Interviewer: The target is a periplasmic protein from Roseimaritima: MPQLSLDECVSASLLRVCGADVVRDVRCESHEGKVTLTGSVSNREDLAMCGTVARTVPNVRSVDNQLTVADEA

The starting nanobody is: QVQLQESGGGVVGPGGSLRLACAFSGRPHRLDFIAWFRQTPGEERDFVAAITIEDGTTSYGDFVEGRFTITRDNAKNTVNLQMNFLKPEDTADYYCAANAREYGRRARLYWGQGTQVTVSS

Structure prediction before any mutation:
Amino acid sequence: MPQLSLDECVSASLLRVCGADVVRDVRCESHEGKVTLTGSVSNREDLAMCGTVARTVPNVRSVDNQLTVADEA
Amino acid sequence: QVQLQESGGGVVGPGGSLRLACAFSGRPHRLDFIAWFRQTPGEERDFVAAITIEDGTTSYGDFVEGRFTITRDNAKNTVNLQMNFLKPEDTADYYCAANAREYGRRARLYWGQGTQVTVSS
Repeated sequence: MPQLSLDECVSASLLRVCGADVVRDVRCESHEGKVTLTGSVSNREDLAMCGTVARTVPNVRSVDNQLTVADEA
Repeated sequence: QVQLQESGGGVVGPGGSLRLACAFSGRPHRLDFIAWFRQTPGEERDFVAAITIEDGTTSYGDFVEGRFTITRDNAKNTVNLQMNFLKPEDTADYYCAANAREYGRRARLYWGQGTQVTVSS
């Protein structure tokens, strides 16, 4: 079987753990073990959850969590 | 409902050690990981460490620099954080969090009330 890339592994984990509704606007890229998360989530708890899930994926060395919260007062 | 209770915080001198424990209760549909975060006044919560339930994969924040170890005790339903070589910069409220899904709900983080760690001479 072909191996998944790191960003594919992270994306799969985000979808599986967080659920499609949470991650629908989340994008993931990786470079040399550094994973960058971009896009938006509904609240700060989901922002923390996505960052933590990405950190738990094997071979992720660091996470740059650039997610924003779509929360306008 | 998922509930978490931290314990083991306290005051120690620089270079000292503390062992935090996070007691987990509840029977969620799925429990994916237990993590530790910390928060200093005026700052957002910082990721400290996590351990996945399925395979026990551990991850640590950059500032940990090998000084902390997260472990799980399945028999006691606890997740522990061994903190060694503590520095004044480690002073914070430490929170346990569980990533879980209750039946009929989306996944979310569940938080404990926190335990204070103070490192001072």

Designer: All structures and binding outcomes here are computed predictions, not laboratory measurements.

Interviewer: Numbering each chain sequentially, L109 in the binder's CDR3 rests on target A48 and M49. Would L109→Y make a stronger or weaker candidate?

Designer: Far weaker, by prediction. The design has no reliable binding pose, which suggests that tyrosine is too bulky to sit against this helix.

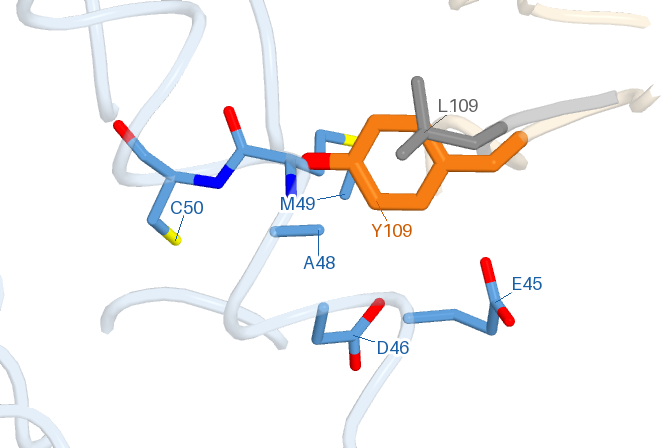
L109→Y overlaid on the parent's pose near target E45, A48 and M49, with the old side chain gray, the new one orange and target residues blue. Dashes in these pictures mark polar contacts in a single prediction; some don't hold up in repeat predictions, and the text doesn't count them.

Interviewer: In CDR1, F33 lies against target T52 and V53. How does F33→P affect the favourability of binding?

Designer: It is predicted to be about the same, so the parent stays. Proline keeps both contacts and adds target T56, while binder D32 leaves target V17 and a few contacts form elsewhere. An aromatic ring seems dispensable here.

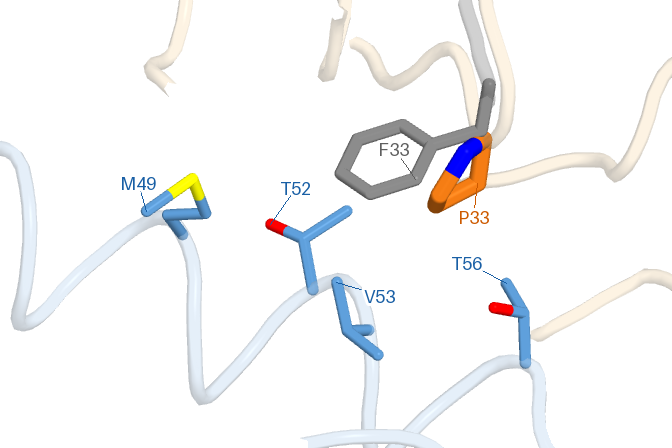
F33→P beside target T52, V53 and T56.

Interviewer: Does L109→N, at the leucine on target A48 and M49, make the association less stable?

Designer: Yes, much less stable in the prediction, with no convincing pose. Asparagine is near leucine's size but polar, so this spot probably needs hydrophobic character as well as fit.

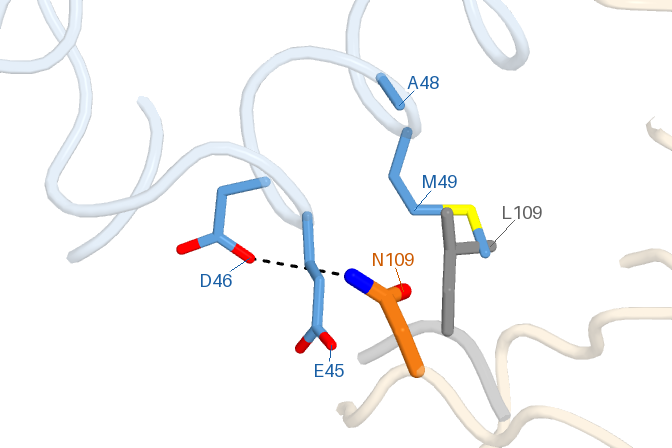
L109→N beside target A48 and M49.

Interviewer: T57 in CDR2 only grazes target T56. How does T57→I rank against the parent?

Designer: It is predicted to bind more strongly and becomes the parent. Isoleucine settles against target P58, and framework E44 gains a salt bridge to target R44. The larger nonpolar side chain plausibly suits the proline ring in that loop.

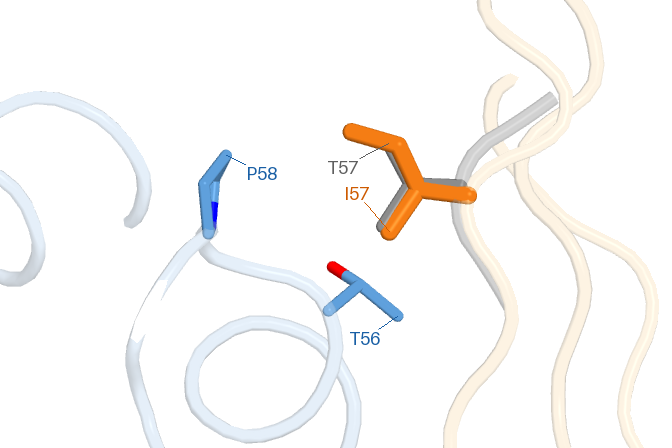
T57→I beside target T56 and P58.

Interviewer: Suppose L109→I is introduced, again facing target A48 and M49. What happens to binding?

Designer: Little change is expected, and leucine stays. Isoleucine touches the same two residues, which fits a preference for a medium-sized aliphatic side chain.

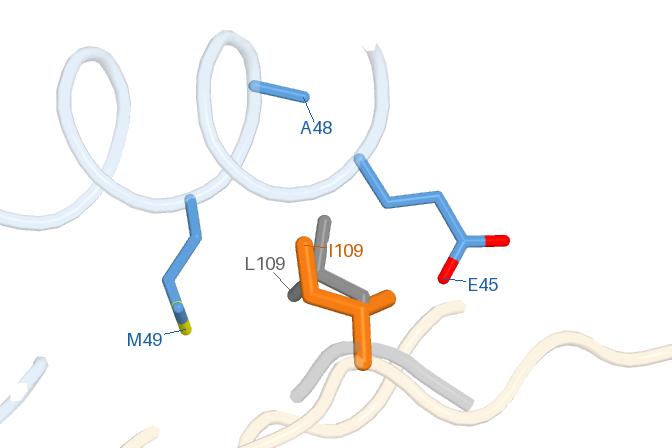
L109→I beside target E45, A48 and M49.

Interviewer: R106 in CDR3 leans on target V22 and forms a salt bridge with target D46. Is R106→E a stronger or weaker candidate?

Designer: Weaker, the prediction says. Glutamate loses both contacts and sits near target D21. Trading a charge attraction for a repulsion is the likely cost.

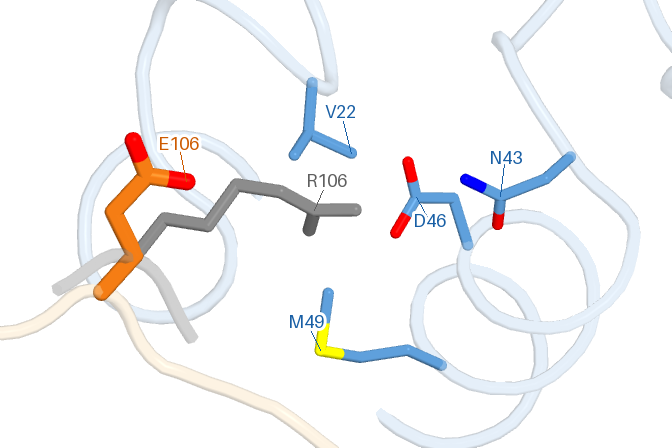
R106→E beside target V22 and D46.

Interviewer: In CDR3, N99 touches target M49, while G104, like L31 in CDR1, has no consistent partner. How does L31→I + N99→V + G104→P affect the favourability of binding?

Designer: Predicted favourability goes up, and all three edits enter the parent. Valine contacts both V17 and M49 of the target, whereas the other two new residues still make no steady contact. Valine may suit that hydrophobic patch, and proline may stiffen the loop, but no single edit can be credited.

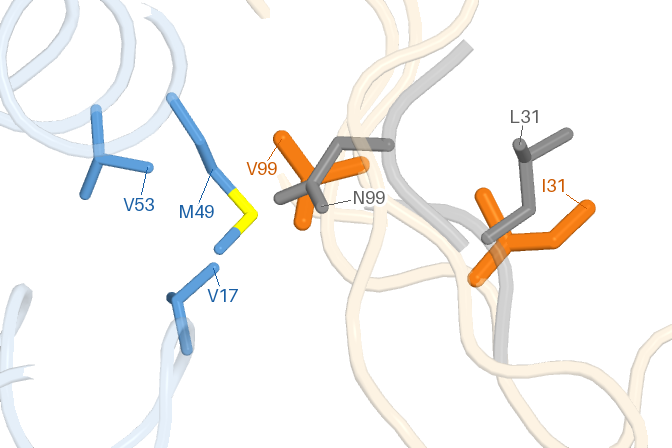
N99→V and L31→I with target V17, M49 and V53.

Interviewer: Binder R30, in CDR1, hydrogen-bonds to the backbone of target R16. Binder I57 now just brushes target P58, and Y103 in CDR3 has no regular contact. Does R30→I + I57→T + Y103→S destabilize the association?

Designer: Yes, the modelled association is less stable. None of the new residues holds a contact, and binder D32 and R101 both let go of target V17, although binder R105 gains backbone bonds to target A20 and D21. Losing the arginine and undoing the earlier gain at 57 could both contribute.

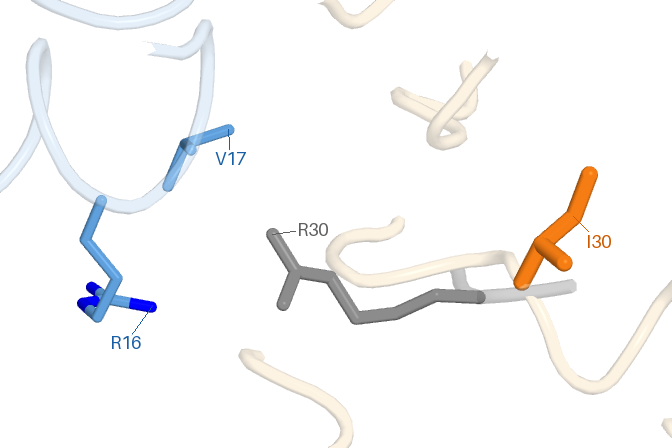
R30→I beside target R16 and V17.

Interviewer: D32 in CDR1 sits against target V17. Which binds more strongly, D32→L or the parent?

Designer: The parent, by a wide predicted margin. Leucine still touches target V17, and binder R30 loses its bond to the target backbone. Those contacts hardly explain so large a drop.

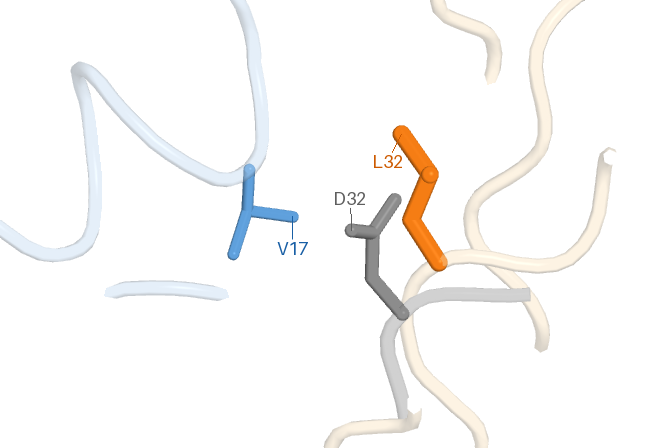
D32→L beside target V17.

Interviewer: Suppose that same contact with target V17 gets D32→S instead. What happens?

Designer: Predicted binding changes little, so aspartate stays. Serine keeps the contact, and binder V99 and R105 gain others. Binder R30 loses its bond here too, so that loss alone is unlikely to explain leucine's result. Position 32 may need a small or polar residue more than a charge.

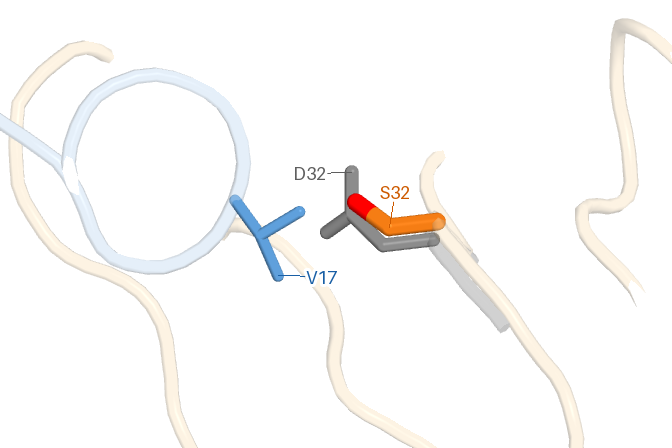
D32→S beside target V17.

Interviewer: A107 in CDR3 nestles against target C18 and M49. Would A107→D be a stronger or weaker candidate?

Designer: A much weaker one in the prediction, with no dependable pose. Aspartate probably forces charge and extra volume into a close, nonpolar contact, where little repays the cost of shedding its water.

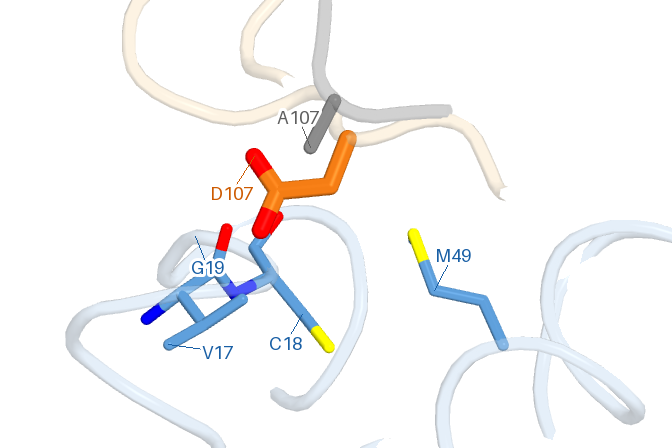
A107→D overlaid on the parent's pose near target C18 and M49.

Interviewer: Binder L109 now touches target A48, M49 and T52. What does L109→F do to the favourability of binding?

Designer: Computed favourability falls sharply, and no clear pose emerges. Phenylalanine is hydrophobic and lacks tyrosine's hydroxyl, so the size and flat shape of the ring are probably the trouble in both designs.

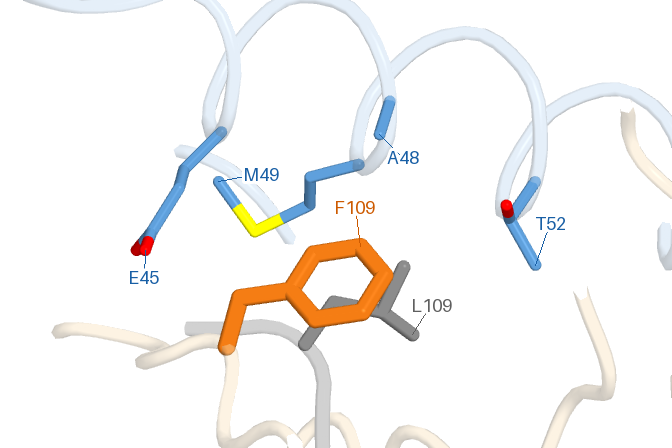
L109→F beside target A48, M49 and T52.

Interviewer: A35 in CDR1 scarcely reaches target T56. Does A35→I make the association less stable?

Designer: Yes, it is predicted to be far less stable. Isoleucine reaches target T52, but binder R30, F33 and A107 lose their respective contacts with target R16, V53 and C18. The added bulk may disturb how the surrounding surfaces meet.

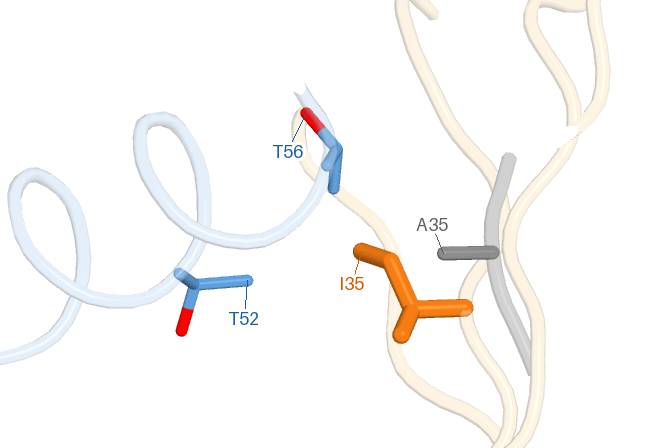
A35→I beside target T52 and T56.

Interviewer: Binder D32 touches target V17, binder A35 skims target T56, and binder R106 pairs with target D46. How does D32→V + A35→L + R106→E rank against the parent?

Designer: The parent is predicted to bind far more strongly. Valine has no steady contact, leucine presses on target T56, and glutamate gives up the salt bridge and only grazes target C18. Each edit repeats or resembles an earlier unfavourable one, but their shares cannot be separated.

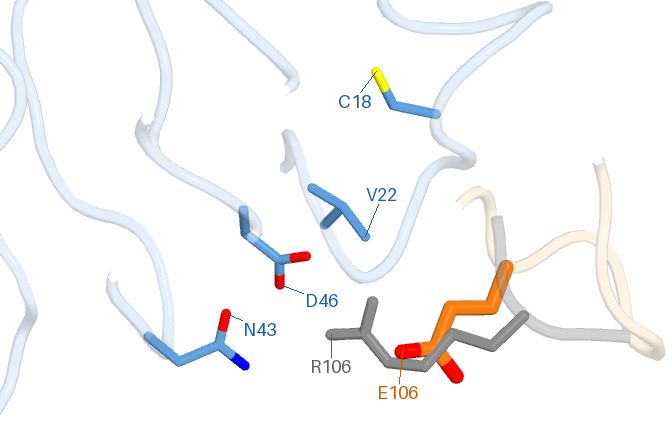
R106→E beside target C18, V22 and D46.

Interviewer: Suppose R30→T replaces the arginine that bonds to the backbone of target R16. What happens to binding?

Designer: It is expected to weaken. Threonine makes no lasting contact, presumably because it is too short, and a new salt bridge from binder D32 to target R16 apparently fails to compensate.

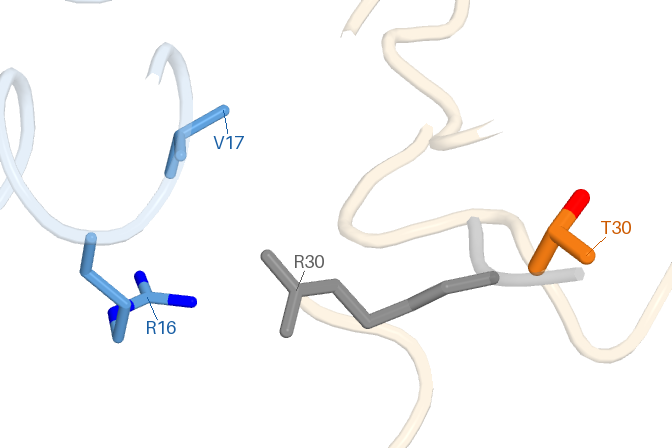
R30→T beside target R16 and V17.

Interviewer: Binder F33 now lies across target V17, V53 and T56. Would F33→V be a stronger or weaker candidate?

Designer: Stronger, by prediction, and it becomes the parent. Valine only brushes target T52 and T56, but the pose shifts. In CDR2, binder T52 meets target T56, binder I57 rests on target P58, and binder S59 bonds to the backbone of target R55. Binder R30, F37 and F47 each lose a contact. Removing the ring may let CDR2 sit closer, though proline brings no such benefit in the starting design, so shape or context probably matters too.

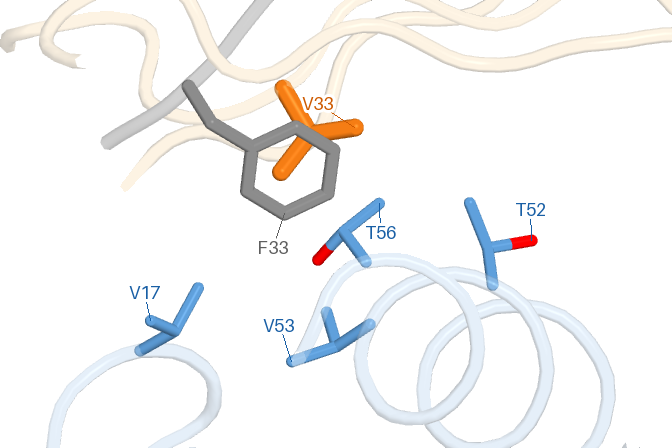
F33→V beside target V17, T52, V53 and T56.

Interviewer: Given that light touch on target T52 and T56, how does V33→T affect the favourability of binding?

Designer: It is essentially unaffected in the prediction, and valine stays. Threonine skims the same residues. Binder I57 adds a contact with target T56, while binder R101 and R105 lose bonds to the target backbone. The small, branched shape that valine and threonine share may matter more than polarity.

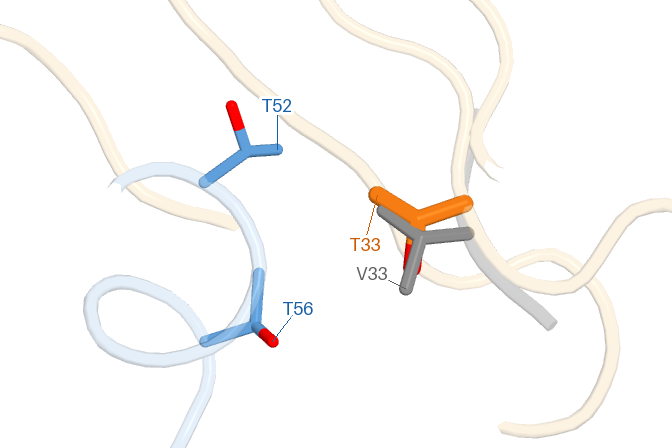
V33→T beside target T52 and T56.

Interviewer: R101 in CDR3 hydrogen-bonds to the backbone of target R16. Does R101→Y make the association less stable?

Designer: Yes, predicted stability drops. Tyrosine finds no steady partner. Some contacts appear elsewhere, but binder D32, I57 and V99 lose theirs with target V17, P58 and V53, respectively. Arginine's flexible reach and hydrogen-bond donors probably suit that backbone better than a rigid ring does.

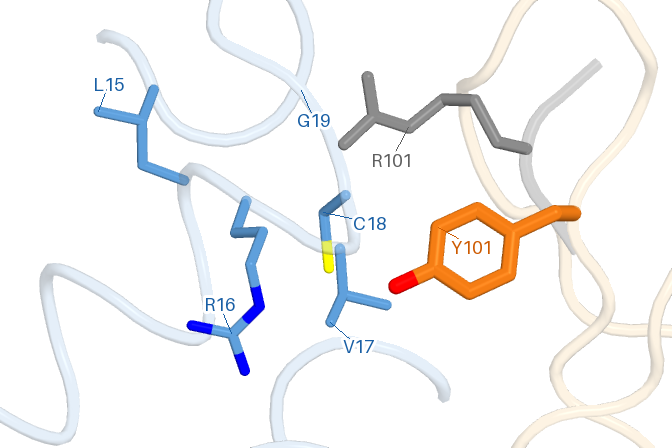
R101→Y beside target R16, V17 and C18.

Interviewer: Which design is best overall?

Designer: The one carrying L31→I + F33→V + T57→I + N99→V + G104→P. It is predicted to bind far better than the starting nanobody, with a confidently modelled interface.

Its sequence is: QVQLQESGGGVVGPGGSLRLACAFSGRPHRIDVIAWFRQTPGEERDFVAAITIEDGITSYGDFVEGRFTITRDNAKNTVNLQMNFLKPEDTADYYCAAVAREYPRRARLYWGQGTQVTVSS

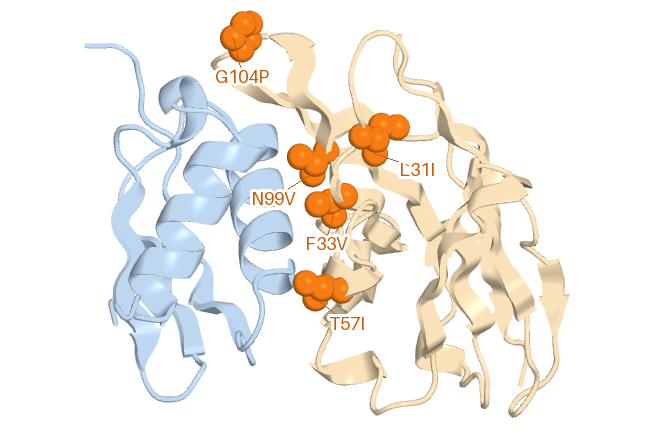
The final complex, with the target pale blue, the binder pale orange and side chains that differ from the start as orange spheres.

Interviewer: What does this target want from a binder?

Designer: The predictions favour compact nonpolar CDR3 side chains around target M49: leucine or isoleucine at 109, alanine at 107, and valine at 99, though that valine is only assessed alongside other edits. Polar contacts surround this patch. Arginine is favoured at binder 101, which bonds to the backbone of target R16, and at binder 106, which pairs with target D46. Binder R105, E44 and W111 also engage target D21, R44 and E45, respectively, but no edit tests them.

In the binder's other loops, the predictions favour isoleucine at 57 against target P58, valine or threonine at 33, aspartate or serine at 32, and alanine at 35. Arginine is preferred to threonine at 30, at least before the pose shifts.

They argue against aromatic rings or asparagine at 109, negative charge at 106 or 107, tyrosine at 101, and larger hydrophobic residues at 32 or 35. Nonpolar side chains seem to help only where their size and shape fit the surface.